# Designing a minibinder against a Corallococcus terminator phage protein

The starting design was an arginine-rich minibinder of 85 residues that met its target mainly through its second helix. That helix lay against the strands and neighboring loops of an HK97 gp10 family phage protein from Corallococcus terminator, possibly a single domain of the full protein.

Target sequence: MRTRMPKAQDDLVQALARARDLKPRLEAAADELNRSIEAVESTLSNMQLGVRASITMESLDEDGWSRDLTFGKESRTWRLLIEDGFSDPEMPHSTTPLLNCSREIRLNAAELLPDLVRKMVATAEEEIRRVETATAMARKVAAALSSEEPK

Starting binder sequence: MRRRSRFDRFLRRRSRGSRRRRRALRRLYLYIRFQFRQLRELQGLSLSEAIEAIRSDLPTLAESFGLTSREVYDVFLLVVEEAAQ

This is the structural model for those sequences.
Amino acid sequence: MRTRMPKAQDDLVQALARARDLKPRLEAAADELNRSIEAVESTLSNMQLGVRASITMESLDEDGWSRDLTFGKESRTWRLLIEDGFSDPEMPHSTTPLLNCSREIRLNAAELLPDLVRKMVATAEEEIRRVETATAMARKVAAALSSEEPK
Amino acid sequence: MRRRSRFDRFLRRRSRGSRRRRRALRRLYLYIRFQFRQLRELQGLSLSEAIEAIRSDLPTLAESFGLTSREVYDVFLLVVEEAAQ
């Protein structure tokens, strides 16, 4: 019987050894990803803008299904969330904190965080305009009521 | 493109019945795919773990969707085959 290992088998053994050396590095990188996501979540929450923002990560239009990355309020806490759902309201919908999702979902979401922040800024600017319009309306009513007040 | 085409062919072969039955089969197909994505992508389950979790729920799905056990199992297998590709 031959006792010498084939060259292809040596390449496999080397690949397996390399994979073992890479495992702790991958785990450390994934932990850093989590810490970075936590930092973004905390920073956005501490701004206290109070506006919800969402961007679509993926959609299957024929199914009416979509997955959104959302910064929004869950259980009185502002969180980064993955929201899956259908346009058909009878079909299921789910909301999951991003930090509780698999590594692949967290990687995909992290790529979209700058766009999410830009969307949040745009939403806050629109909300400011809405408040200013409502304020102008309220001032008109207040002025009209004051002119009818007896002295 | 094979996923939608296979399901459409499945529907034609099995939906001699009403529009209501075809709608129920389509809704079940989407529901099982949704459950696979939830289990695999959000909860990180393996394919075999997700298959077993959904398999154990099939009797409840048959009742919920008003479909026979055979219809539900056939749709489940179609989704499993798609997920394994």

Every structure and outcome here was computed, so statements about binding are predictions with no laboratory measurement behind them.

At one end of helix 2, the binder's R23 and R27 paired with the acidic target residues D88 and E90. In the middle, its L30, Y31 and F34 covered a patch that included the target's F86 and P92. Farther along, its R37, Q38 and E41 made polar contacts, and L42 rested against the target's R67 and I105.

Each candidate was built from the baseline, meaning the best design up to that point, and compared with it. Mutations always refer to the binder.

## R4N and R37H

The binder's R4, in a loop near the N terminus, formed a salt bridge with the target's E62. R37, on helix 2, paired with the target's E58 and lay against W65, close to the like charge of R67.

With asparagine and histidine in their places, predicted affinity fell sharply. No reliable binding arrangement emerged. Both replacements are shorter and largely uncharged, so lost salt bridges are a plausible cause, though the two effects could not be separated.

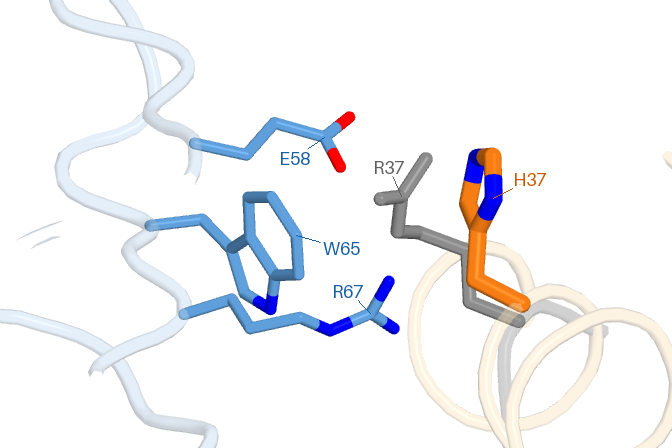
R37H is shown with target residues E58, W65 and R67, with the old side chain in gray, the new one in orange and the target's residues in blue. Each close-up shows one of several predicted models, with close polar atoms joined by dashes; the text follows the consensus of the predictions, so the two can differ.

## Y31I, Q38M and E41I

On helix 2, Y31 rested on the target's P92, and Q38 hydrogen-bonded to its D84 and S94. E41 formed a salt bridge with the target's R67 and a hydrogen bond involving the backbone at S102.

This candidate ranked far worse, and its placement on the target was uncertain. Methionine and isoleucine cannot reproduce those polar side-chain interactions, and isoleucine lacks a flat ring to set against proline. Any of these losses could have contributed.

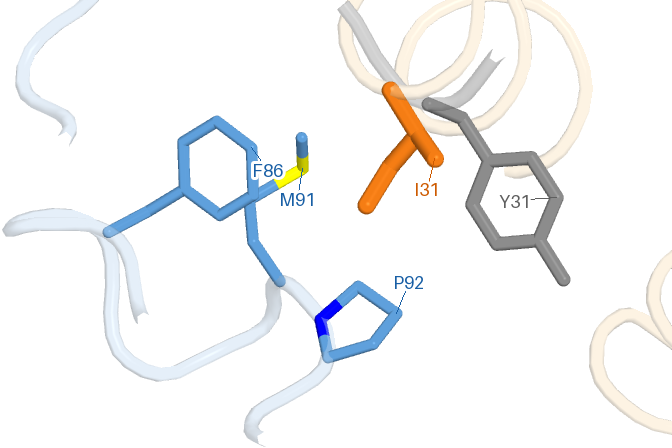
Y31I is shown with target residues F86, M91 and P92.

## R4K, R23W and Y31F

Here the mutations replaced R4, the partner of the target's E62; R23, which bridged to its D88 and E90; and Y31, the ring on its P92.

The ranking was essentially unchanged, and the baseline stayed. K4 still lay against E62 and hydrogen-bonded to its backbone, F31 still covered P92, and W23 found no lasting contact. Unless gains and losses canceled, neither the tyrosine hydroxyl nor the salt bridges from position 23 mattered much.

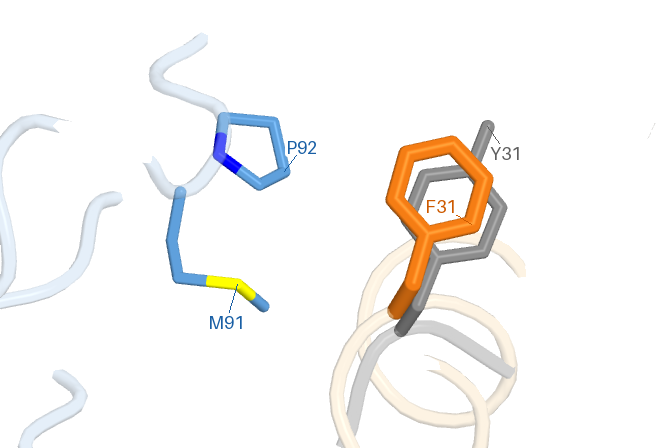
Y31F is shown with target residues M91 and P92.

## Q38N and E41Y

This pair returned to Q38, with its hydrogen bonds to the target's D84 and S94, and E41, which engaged its R67 and S102.

Predicted affinity dropped steeply, and the complex could not be modelled with confidence. Asparagine keeps the amide of glutamine but is one carbon shorter, while tyrosine exchanges a negative charge for bulk. Reach, charge or both may have been needed.

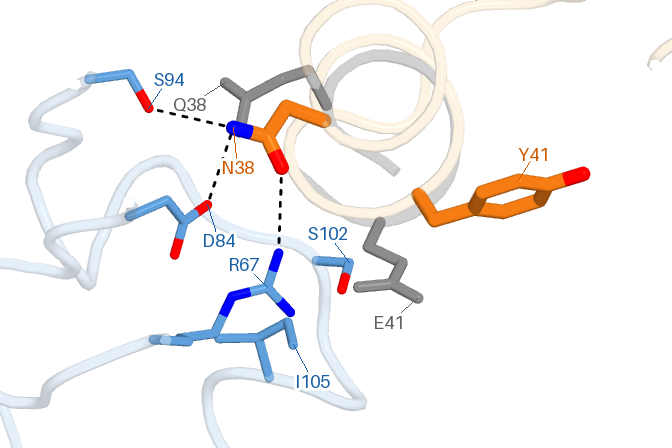
Q38N and E41Y are shown with target residues R67, D84, S94, S102 and I105.

## R23E and E41M

R23E reversed the charge facing the target's D88 and E90. E41M removed the acid that paired with its R67 and also bonded to S102.

The candidate ranked worse. The binder sat in a different pose, where neither new residue kept a steady hold on the target. Repulsion from the acidic loop could explain this, as could the missing salt bridge to R67.

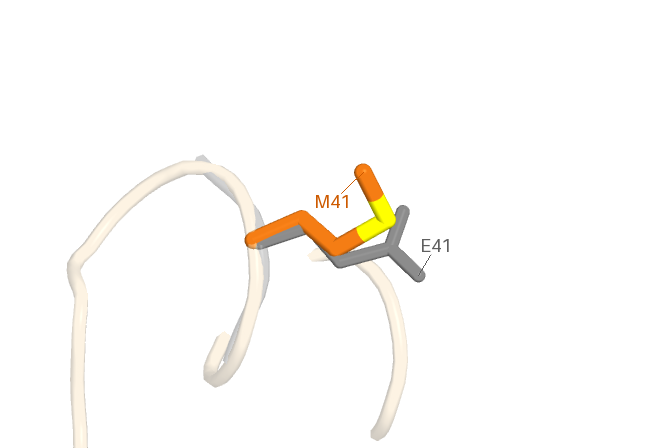
E41M is shown with the old binder laid onto the new pose and no target residue close enough to be drawn.

## R27G and F34M

R27 formed salt bridges with the target's D88 and E90 and lay against M91. Two helical turns along, F34 pressed on the target's D84, F86 and P92.

Down went the predicted affinity, and no dependable pose was found. Glycine removes the side chain and tends to destabilize a helix, while flexible methionine may fill a broad patch less well than an aromatic ring.

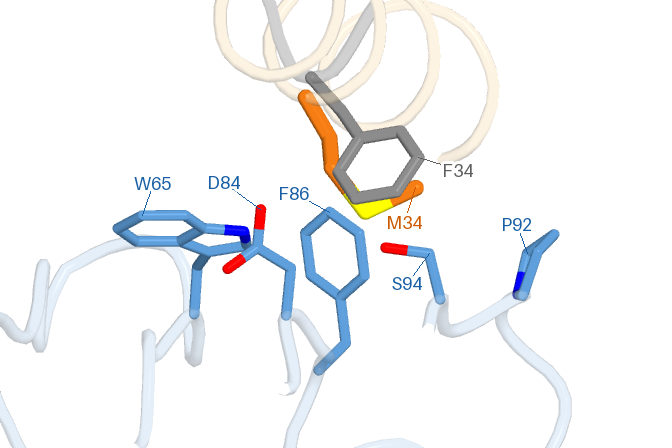
F34M is shown with target residues W65, D84, F86, P92 and S94.

## L42V

L42, toward the end of helix 2, leaned on the target's R67 and I105. Valine kept the position hydrophobic but made it smaller.

Predicted affinity rose substantially, and this candidate became the baseline. V42 packed against the target's T96, and its backbone hydrogen-bonded to the backbone of S102. Elsewhere, the binder's R4 gained a hydrogen bond to the backbone of the target's E62, while R23 lost its bridge to D88.

Because this mutation came alone, the gain can be assigned to it. The compact side chain probably let the helix settle where the two backbones could meet.

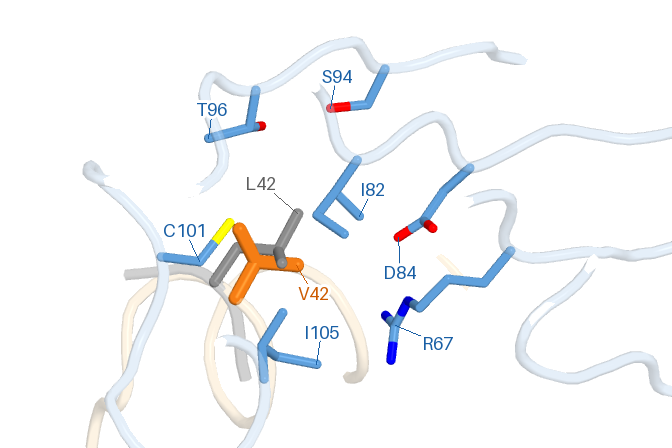
L42V is shown with target residues R67, I82, D84, S94, T96, C101 and I105.

## L30D and V42N

L30 lay on the target's D63 and F86, while V42 touched its T96 and bonded to the backbone of S102. Both became polar residues.

The result ranked far below the baseline, with no convincing pose. Aspartate would put a negative charge beside D63 and remove a greasy partner for F86. Asparagine is close to valine in size, but may suit the packing against T96 poorly.

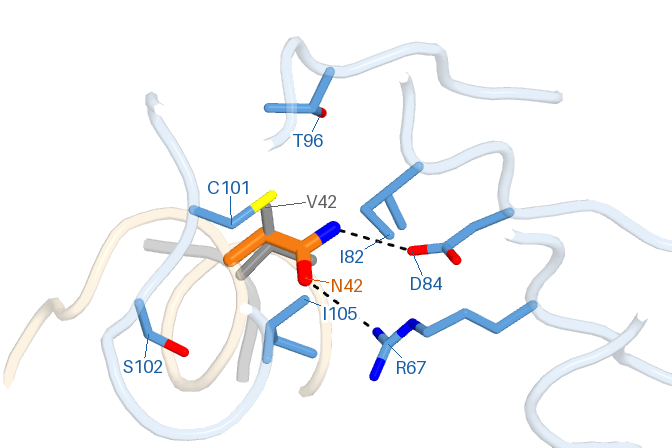
V42N is shown with target residues R67, I82, D84, T96, C101, S102 and I105.

## R26N, L30F and R37F

Along helix 2, R26 only grazed the target's E62, L30 covered its D63 and F86, and R37 engaged its E58 and W65.

A large fall in predicted affinity followed, and the binder's position was left unresolved. Phenylalanine might crowd the space around position 30, and at position 37 it cannot pair with E58. R26 had little contact to lose, although its part was not isolated.

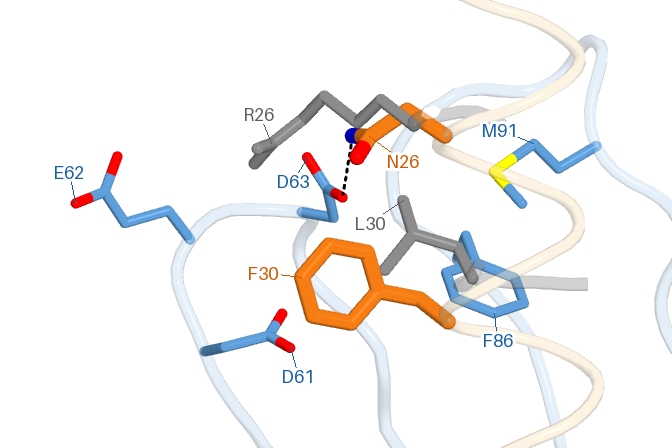
L30F and R26N are shown with target residues D61, E62, D63, F86 and M91.

## R4E, R27N and V42D

In this baseline, R4 contacted the target's E62 and formed a salt bridge with D63. R27 held the target's D88, E90 and M91, and V42 sat against its T96 and S102.

This combination ranked much worse and yielded no trustworthy complex. It replaced two positive charges near acidic loops, one with an acid, and put another acid at a hydrophobic contact. Electrostatic repulsion and the cost of burying a charge are both reasonable suspects.

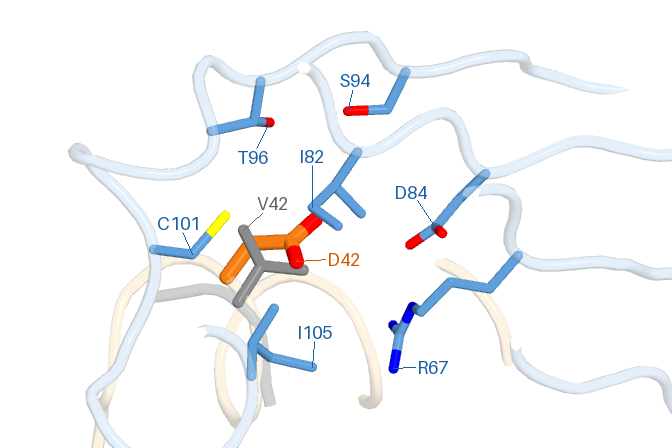
V42D is shown with the variant laid onto the earlier design's pose, beside target residues R67, I82, D84, S94, T96, C101 and I105.

## R23F, F34L and R37S

R23 now bridged only to the target's E90. F34 spread across its W65, D84, F86, P92 and H93, and R37 engaged its E58 and W65.

Predicted affinity fell a long way. F23 had no persistent partner, L34 reached only W65 and F86, and S37 hydrogen-bonded to R67 instead of pairing with E58. Nearby, the binder's Q38 traded its hydrogen bond to the target's D84 for one to T96, and R4 lost contact with E62.

Since a large hydrophobic residue at position 23 had been tolerated earlier, the changes at 34 and 37 seem the likelier causes.

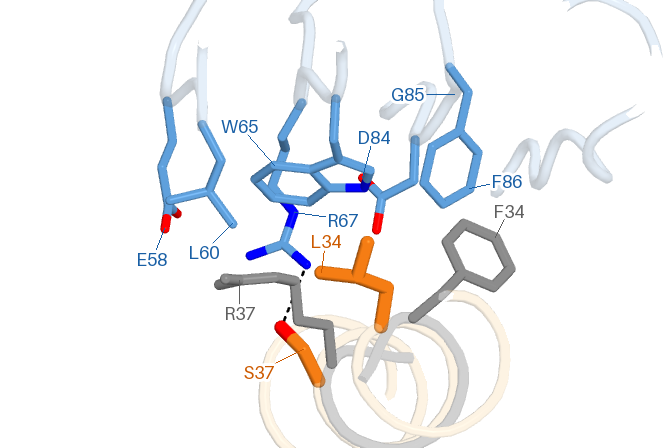
F34L and R37S are shown with target residues E58, L60, W65, R67, D84, G85 and F86.

## R26Q and F34N

These mutations replaced R26, which just brushed the target's E62, and F34, whose ring spanned the patch from W65 to P92 and H93.

The candidate came out worse in the ranking. Q26 made no regular contact. N34 hydrogen-bonded to the target's D63 and touched W65 and F86, but missed D84, P92 and H93. The binder's Q38 also gave up its hydrogen bonds to D84 and S94 for one to T96.

Leucine had produced a similar picture, suggesting that the ring both covered the patch and helped position its neighbors.

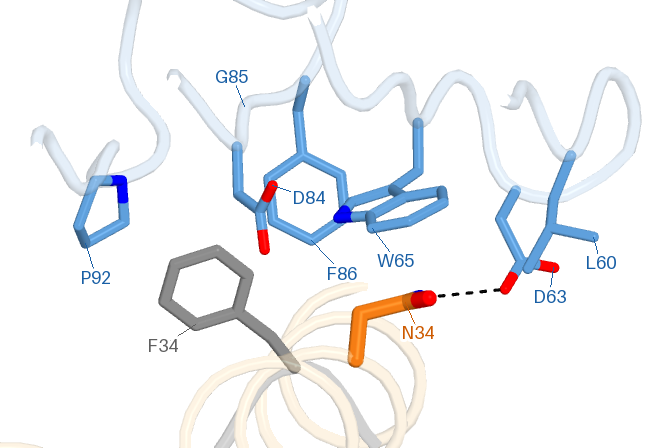
F34N is shown with target residues L60, D63, W65, D84, G85, F86 and P92.

## R40H and F76Y

Neither R40 on helix 2 nor F76 on helix 4 had a steady contact with the target.

The pair ranked better, and both mutations were carried forward. H40 and Y76 also stayed clear of the target, so the contacts do not explain the gain. An effect on the binder's own fold or charge is possible.

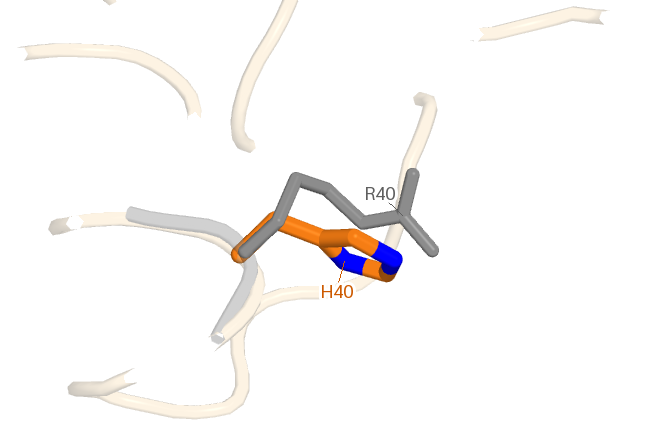
R40H is shown with no target residue close enough to be drawn.

## R9A

R9, on helix 1, made no sustained contact with the target.

Predicted affinity held about level with alanine there, and the mutation was not kept. A9 was equally uninvolved, which suggests that this charge contributed little.

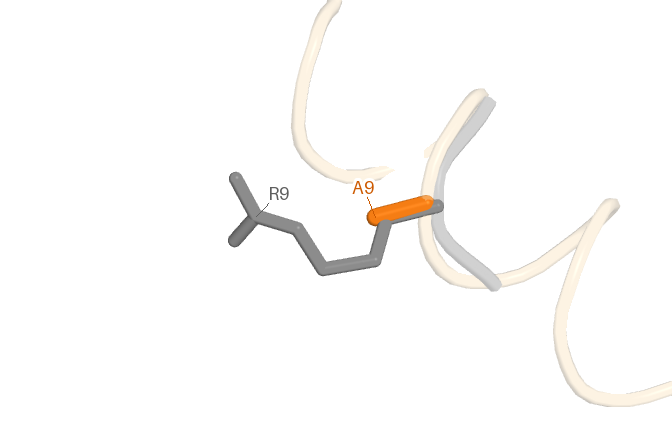
R9A is shown with no target residue near enough to appear.

## I51A

I51 sat on helix 3, without a regular partner on the target.

Trimming it to alanine left the ranking about where it was, so the baseline kept isoleucine. A51 formed no lasting target contact either. This result says little about how the smaller residue would affect folding stability.

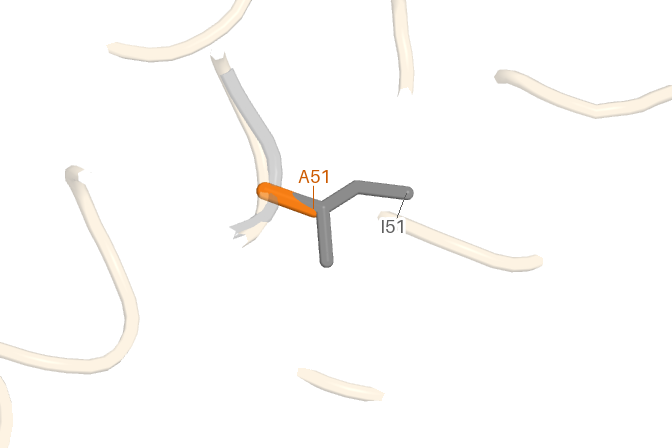
I51A is shown with no target residue within drawing range.

## R13E, G17A and R33M

R13 on helix 1 and G17 in the following loop had no stable target contacts. R33, on helix 2, formed a salt bridge with the target's D63.

Predicted affinity rose, and all three mutations entered the baseline. E13 and A17 remained off the interface, while M33 packed against the target's L60, W65 and F86. The binder's R3 now touched L60 and paired with D63, although its D8 came near the like-charged E62.

Methionine plausibly extended the hydrophobic contact while R3 took over the salt bridge. No candidate isolated R33M, however, so the other mutations may have contributed.

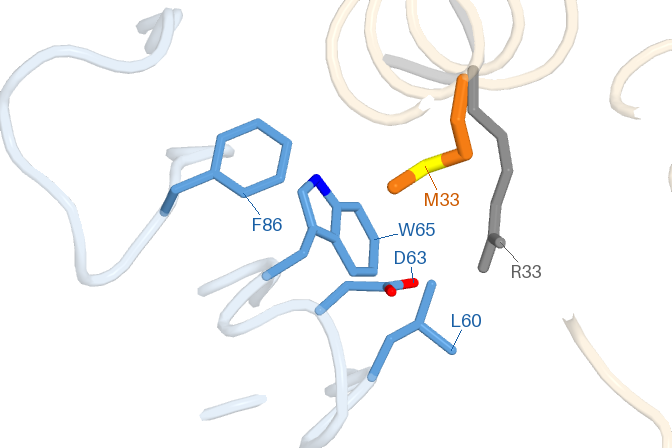
R33M is shown with target residues L60, D63, W65 and F86.

## The resulting design and what the target wants

That last candidate was the best overall, carrying R13E, G17A, R33M, R40H, L42V and F76Y. It ranked far better than the start, and its interface was predicted with confidence.

Final binder sequence: MRRRSRFDRFLRERSRASRRRRRALRRLYLYIMFQFRQLHEVQGLSLSEAIEAIRSDLPTLAESFGLTSREVYDVYLLVVEEAAQ

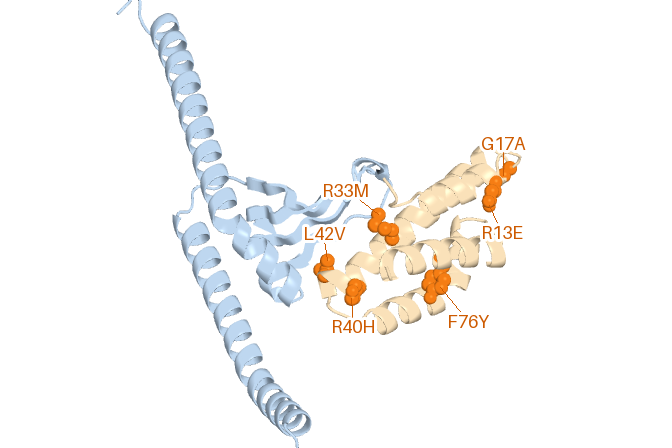
The whole final complex is shown with the target in pale blue, the binder in pale orange and the side chains that differ from the start as orange spheres.

The predictions favor a helix with a hydrophobic center laid over the target's L60, W65, F86 and P92. On the binder, that meant leucine at 30, tyrosine or phenylalanine at 31, methionine at 33 and phenylalanine at 34. The clearest single lesson was at 42, where compact valine was preferred to leucine and accompanied a backbone hydrogen bond to the target's S102.

Around that center, the predictions favor matched polar partners: the binder's R27 for the target's D88, R37 for E58, Q38 for D84 and S94, and E41 for R67. Basic residues at binder positions 3 and 4 suited the target's E62 and D63, while position 23 appeared more permissive.

They disfavor acids facing the target's acidic patches, polar residues at 30 or 42, extra bulk at 30, loss of the ring at 34, and replacement of R27, R37, Q38 or E41. These cautions all come from combined mutations, so they are less certain for any one position than the modelled preference for valine at 42.